User: The target is a Pseudomonas response regulator transcription factor, possibly just one domain: MKKNNKDLTKREHEVLQLLLQGETNKRIALMLGISDFTVREYVSSILRKKGANSRWKLFTEKLNKP

The starting nanobody, numbered sequentially along its chain, is: QVQLQESGGGLVQPGGSLRLSCAASGDLSGIGIMGWYRQAPGHQRELVAVKFSRDDPPYTESVKGRFTISRDNARKMVYLQMNSLKPEDTAVYYCNALRAVITPGSEEYYVYWGQGTQVTVSS

Where does it sit?

Reply: On a mostly helical surface, including target H13 to Q21 and K50 to N64, with loop residues G22 to T24 alongside. The nanobody uses all three CDRs and some framework. All structures and outcomes here come from computation, not experiment.

User: What comes of S to N at position 53 and D to V at position 55, in CDR2?

Reply: Predicted binding is essentially unchanged, so the starting design remains the template. Both original residues only graze the target. N53 hydrogen-bonds to the target's Q21 backbone and V55 rests on its T24, without net benefit.

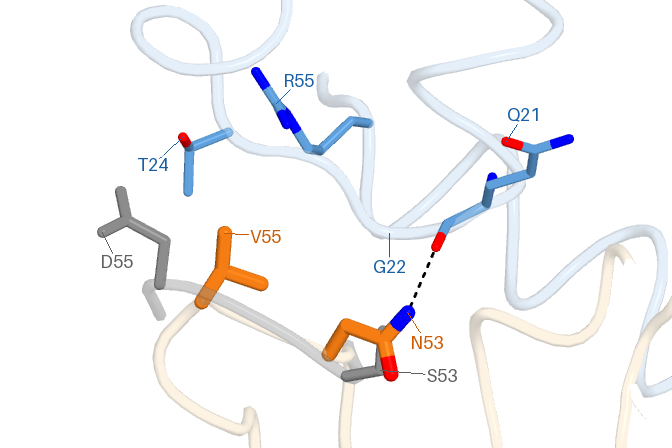
S to N at position 53 and D to V at position 55 near target Q21, G22 and T24, with old side chains gray, new ones orange and target residues blue. Here and below, any dashes link polar atoms that lie close in one sampled model; the text follows the consensus of the predictions, so the two can differ.

User: Next, D to V at position 56 in CDR2 and E to Q at position 107 in CDR3?

Reply: The design ranks lower, with no reliable pose. Binder D56 has no steady contact, whereas E107 hydrogen-bonds to target H13 and forms a salt bridge with target K50. Losing that charge is a plausible cause.

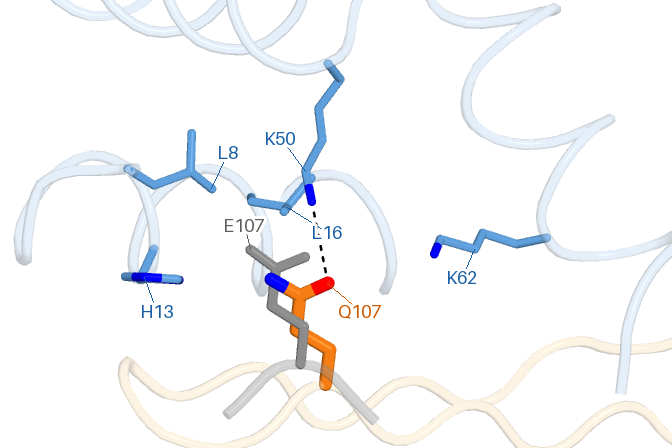
E to Q at position 107, with target H13 and K50.

User: And V to I at position 50 with F to Y at position 52, both in CDR2?

Reply: The modelled interface improves, and this becomes the template. The larger I50 keeps contact with target W56 and L63 and adds T60, perhaps filling space better. Y52 still meets target F59 but leaves target R55. Neither edit can be credited alone.

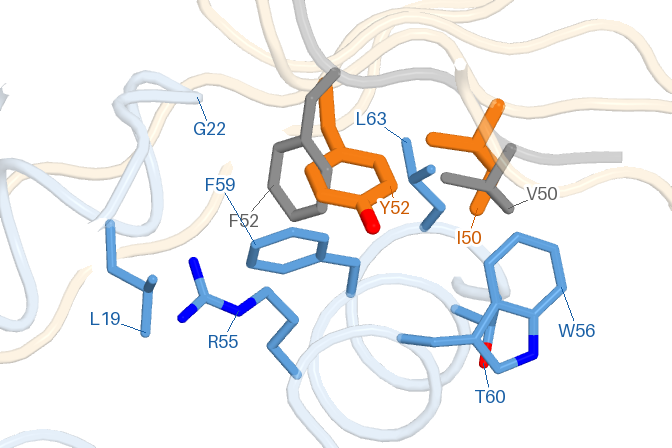
V to I at position 50 and F to Y at position 52, among target W56, F59, T60 and L63.

User: What about I to D at position 33 in CDR1 and L to V at position 98 in CDR3?

Reply: Predicted affinity falls sharply, and the pose becomes uncertain. In the template, I33 lies against target L20, F59 and L63, and L98 against target K62 and L63. Burying a charge in that hydrophobic patch is probably costly, and valine has less reach.

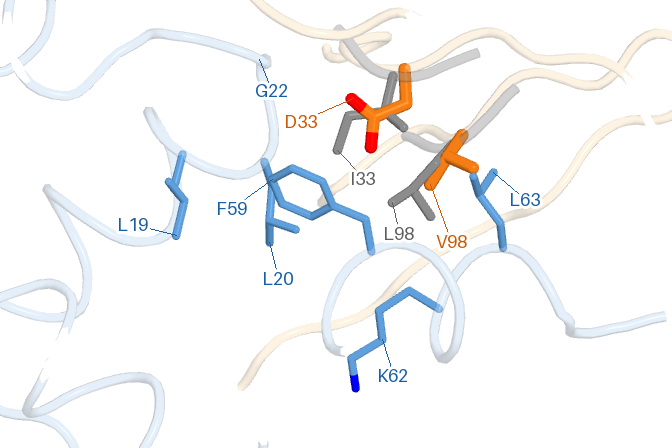
I to D at position 33 and L to V at position 98, laid onto the template's pose near target L20, F59 and L63.

User: Suppose L to V at position 98 comes with Y to T at position 52?

Reply: Predicted binding is much weaker, again without a dependable pose. Binder Y52's contact with target F59 may be lost, but V98 recurs in both setbacks, making it a suspect.

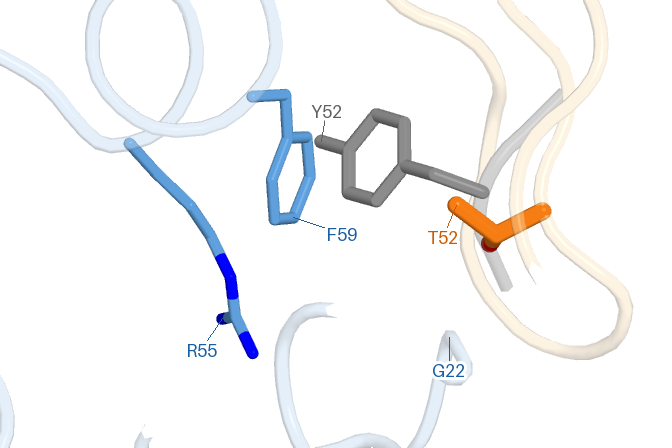
Y to T at position 52, with target G22, R55 and F59.

User: How about Y to L at position 52 and A to G at position 100 in CDR3?

Reply: The ranking holds level, and the template stays. L52 takes over the contact with target F59, so a ring appears dispensable. G100 loses alanine's contact with target L20 but keeps the backbone hydrogen bond to target Q17.

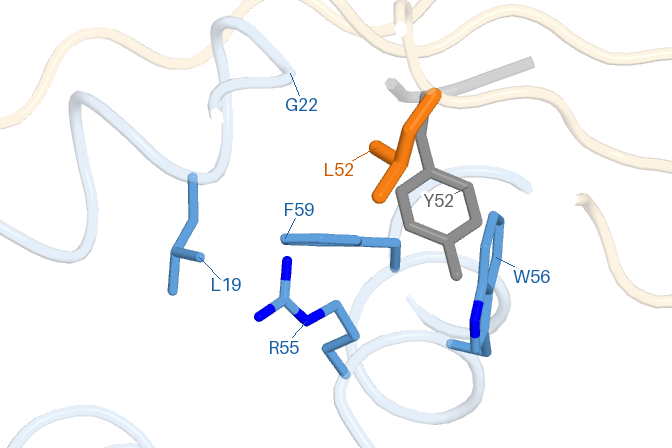
Y to L at position 52, with target W56 and F59.

User: What does D to E at position 55 do alone?

Reply: The modelled interface is about as good, so the edit is not kept. The longer E55 reaches a salt bridge with target R55, though solvent exposure may limit its worth.

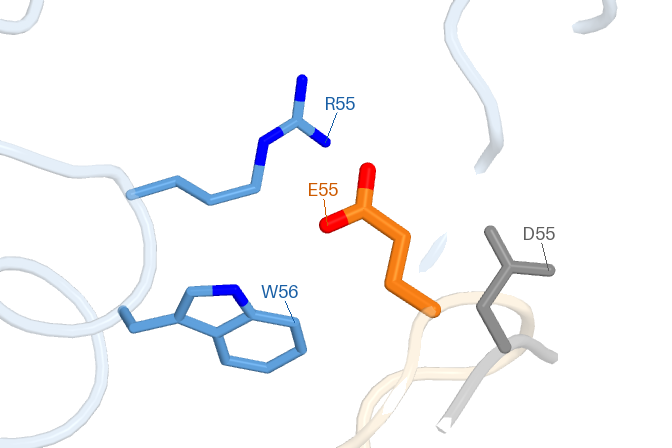
D to E at position 55 beside target R55 and W56, with the old binder laid onto the new pose.

User: Then I to M at position 50 and E to G at position 107?

Reply: This step is predicted to destabilize the complex greatly, leaving no credible pose. Glycine cannot reproduce E107's bonds to target H13 and K50, and flexible methionine may fit less snugly against target W56 and L63.

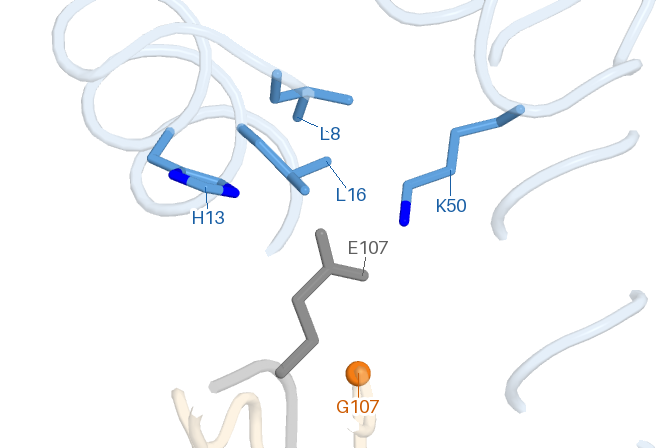
E to G at position 107, laid onto the template's pose near target H13 and K50.

User: And Y to A at position 52 by itself?

Reply: Predicted affinity rises, giving a new template. A52 trades target F59 for G22 and W56, while binder D55 gains contact with target W56 and a salt bridge to target R55. Removing the ring probably lets CDR2 settle closer.

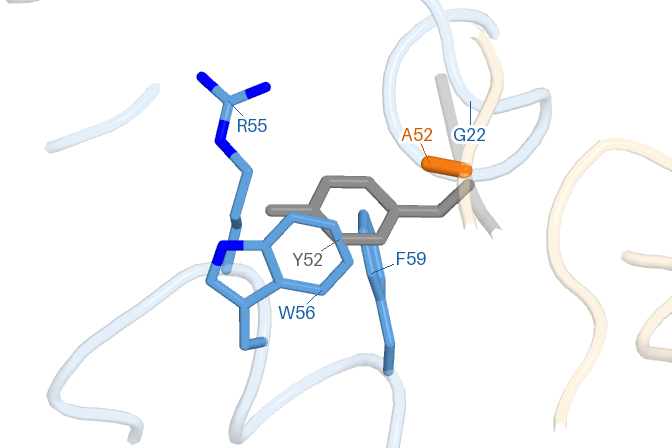
Y to A at position 52, with target G22, W56 and F59.

User: What happens with D to E at position 55 plus P to Y at position 58 in CDR2?

Reply: The pair is predicted to stabilize the complex and is carried forward. E55 keeps aspartate's contacts and adds target T24, while Y58, like proline, leans on target W56. Binder R54 and Y37 gain hydrogen bonds to the backbone of target G22 and T60, respectively. E55 was neutral on an earlier template, so the credit is unclear.

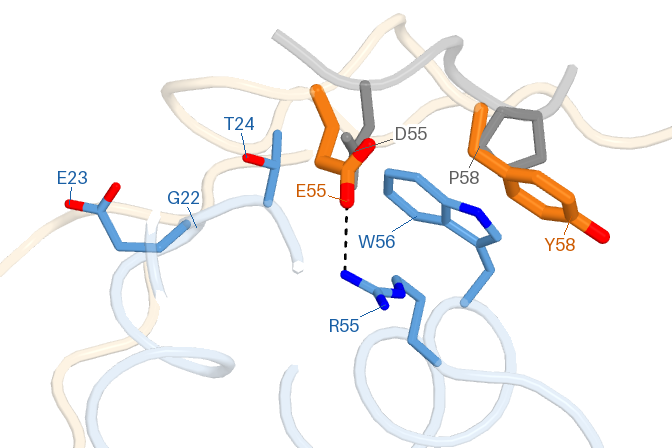
D to E at position 55 and P to Y at position 58, near target T24, R55 and W56.

User: Now Y to E at position 58 with E to Q at position 107?

Reply: The modelled interface deteriorates markedly. E58 still touches target W56, though a carboxylate probably suits that ring less. Q107 keeps only a hydrogen bond to target K50, losing the salt bridge and target H13.

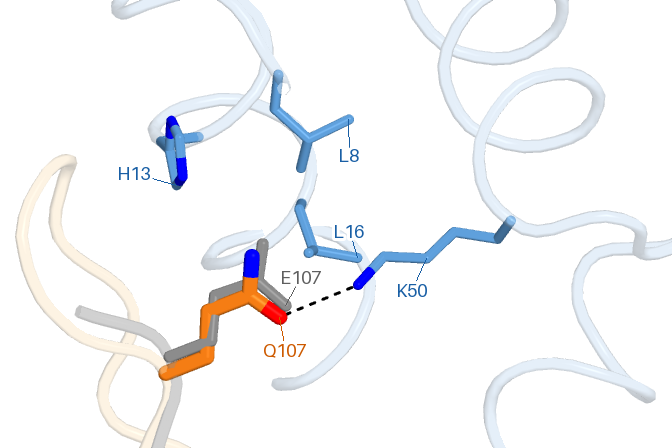
E to Q at position 107, with target H13 and K50.

User: What of I to P at position 50 and R to K at position 54 in CDR2?

Reply: The design ranks far lower. Of I50's four target partners, W56, F59, T60 and L63, proline keeps only W56. K54 loses arginine's salt bridge to target E23 and the backbone bond to target G22. Either loss could matter.

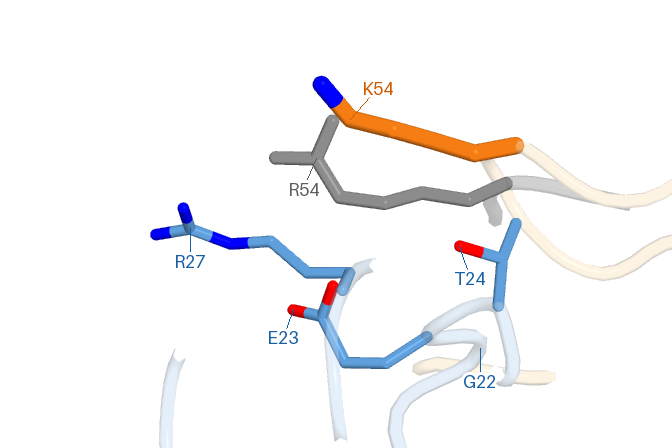
R to K at position 54, with target G22, E23 and R27.

User: And I to S at position 50 with L to F at position 98?

Reply: Predicted binding is far weaker, and no pose is trustworthy. Small, polar serine likely leaves I50's hydrophobic patch uncovered, while phenylalanine may crowd target K62 and L63.

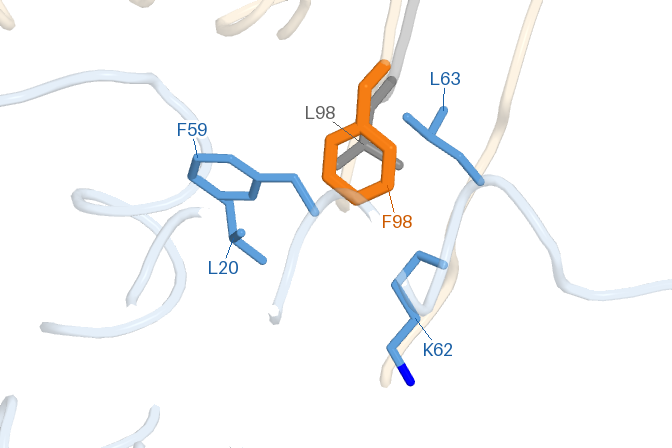
L to F at position 98, with target K62 and L63.

User: How do S to K at position 53 and Y to E at position 109 in CDR3 fare?

Reply: Predicted binding is stronger, and both enter the template. E109 gives up tyrosine's contact with target L20 but forms salt bridges with target K62 and K65. K53 sits against target G22, and the backbones of binder G30 and A100 gain hydrogen bonds to target Q21. Charge pairing is a likely contributor, though not isolated.

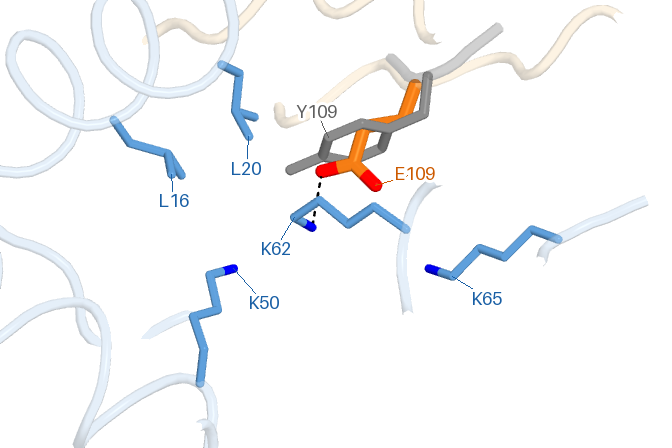
Y to E at position 109, with target L20, K62 and K65.

User: What about G to L at position 32 in CDR1 and I to W at position 50?

Reply: Predicted affinity drops steeply, with no convincing pose. Binder G32 skims target L20 to G22, and I50 already meets four target residues, so there may be no room for either enlargement.

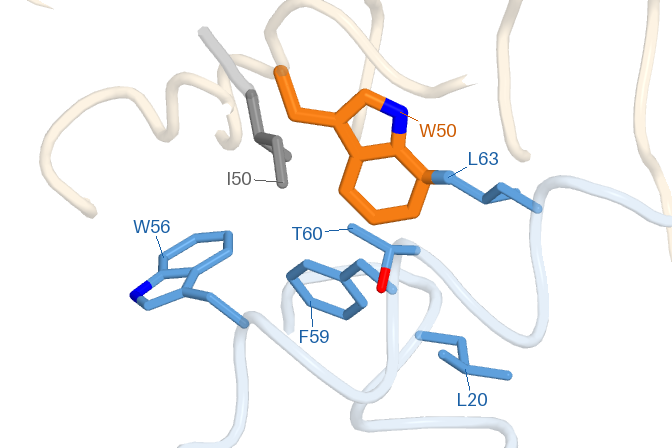
I to W at position 50, among target W56, F59, T60 and L63.

User: Next, N to G at position 96 in CDR3 and E to P at position 107?

Reply: The modelled interface deteriorates badly. G96 loses asparagine's hydrogen bond to the target's L63 backbone. P107 still touches target H13 but cannot make glutamate's hydrogen bond or salt bridge, so two likely polar anchors disappear together.

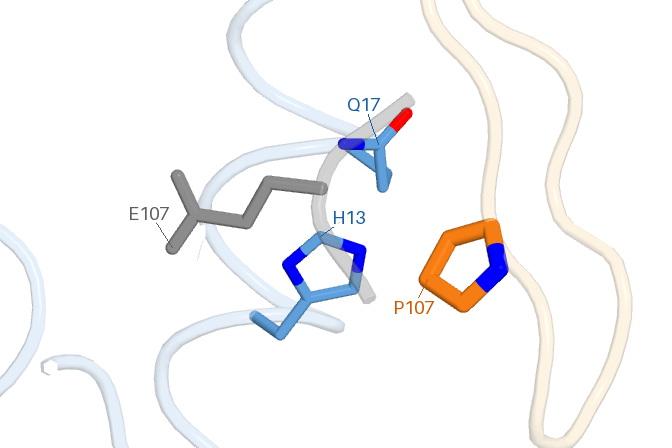
E to P at position 107 near target H13 and Q17, with the old binder laid onto the new pose.

User: And G to N at position 32 with E to S at position 55?

Reply: This ranks much lower. N32 hydrogen-bonds to target Q21, but binder G30 loses its own bond there. Short S55 gives up the salt bridge to target R55 and close contact with target T24 and W56. Since valine was tolerated at binder position 55 earlier, lost charge may not be the whole explanation.

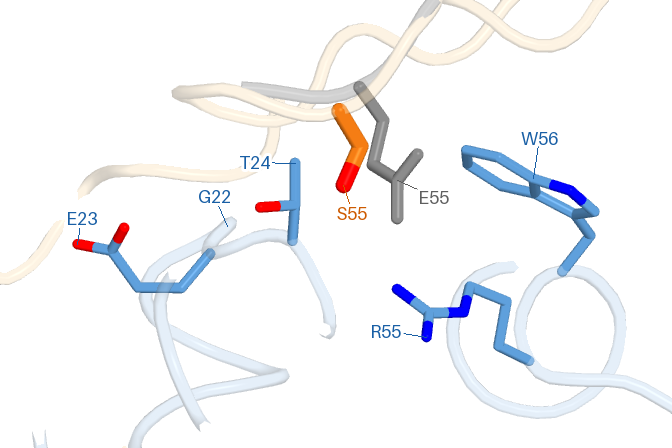
E to S at position 55, with target T24, R55 and W56.

User: What follows from N to M at position 96 and S to Y at position 106 in CDR3?

Reply: The step is predicted to destabilize the complex severely, and the pose is unresolved. Binder S106 has no stable contact, which points toward methionine's inability to replace N96's hydrogen bond to the target's L63 backbone.

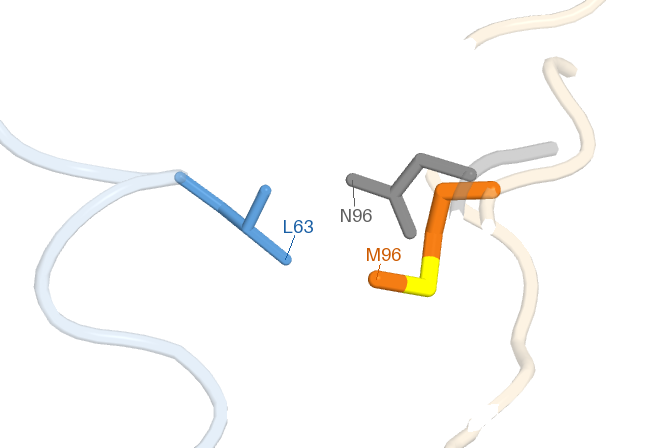
N to M at position 96, with target L63.

User: And Y to L at position 58 with A to F at position 97 in CDR3?

Reply: Predicted affinity falls. L58 still contacts target W56, and F97, like alanine, only brushes target L63. Two backbone hydrogen bonds to target Q21 vanish, but the edited residues' contacts do not explain why.

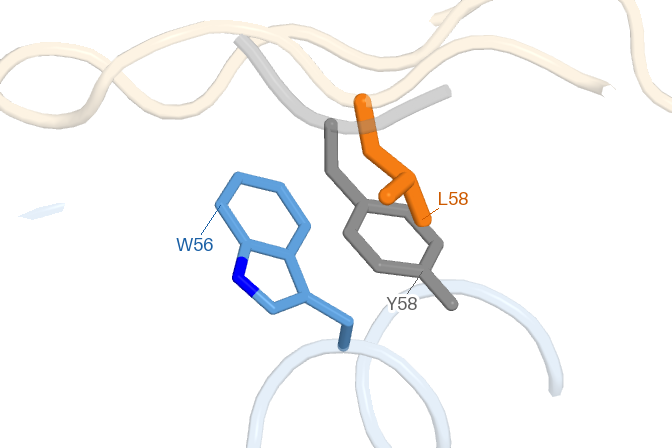
Y to L at position 58, with target W56.

User: Which design comes out best?

Reply: The one carrying I50, A52, K53, E55, Y58 and E109, which ranks far higher than the start and has a confidently predicted interface: QVQLQESGGGLVQPGGSLRLSCAASGDLSGIGIMGWYRQAPGHQRELVAIKAKREDPYYTESVKGRFTISRDNARKMVYLQMNSLKPEDTAVYYCNALRAVITPGSEEEYVYWGQGTQVTVSS

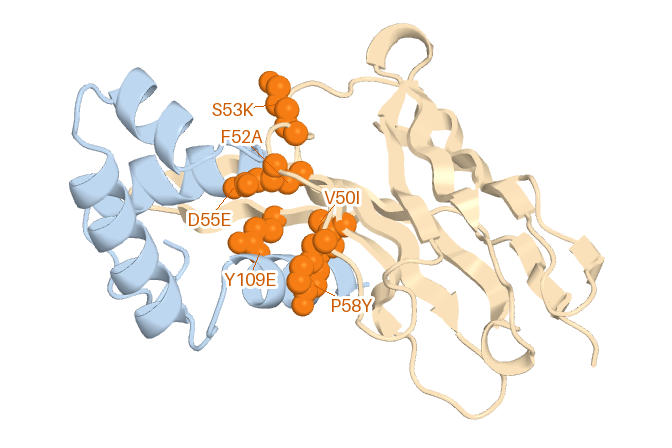
The final complex, with the target pale blue, the binder pale orange and side chains that differ from the start as orange spheres.

User: So what does this target want from a binder?

Reply: The predictions favor medium-sized hydrophobic residues, binder I33, I50, L98 and I102, over the surface around target L20, F59 and L63. In CDR2 they favor a small alanine at position 52, with Y58 against target W56.

Around that core they favor complementary charges: binder E107 with target K50, binder E109 with target K62 and K65, binder E55 with target R55, and binder R54 with target E23. Binder N96 supplies a hydrogen bond to the target's backbone.

They argue against charge at binder position 33, side chains at 32, departures from isoleucine at 50 or leucine at 98, and replacing N96 or E107. Those warnings come from paired edits, so each position's share remains an inference.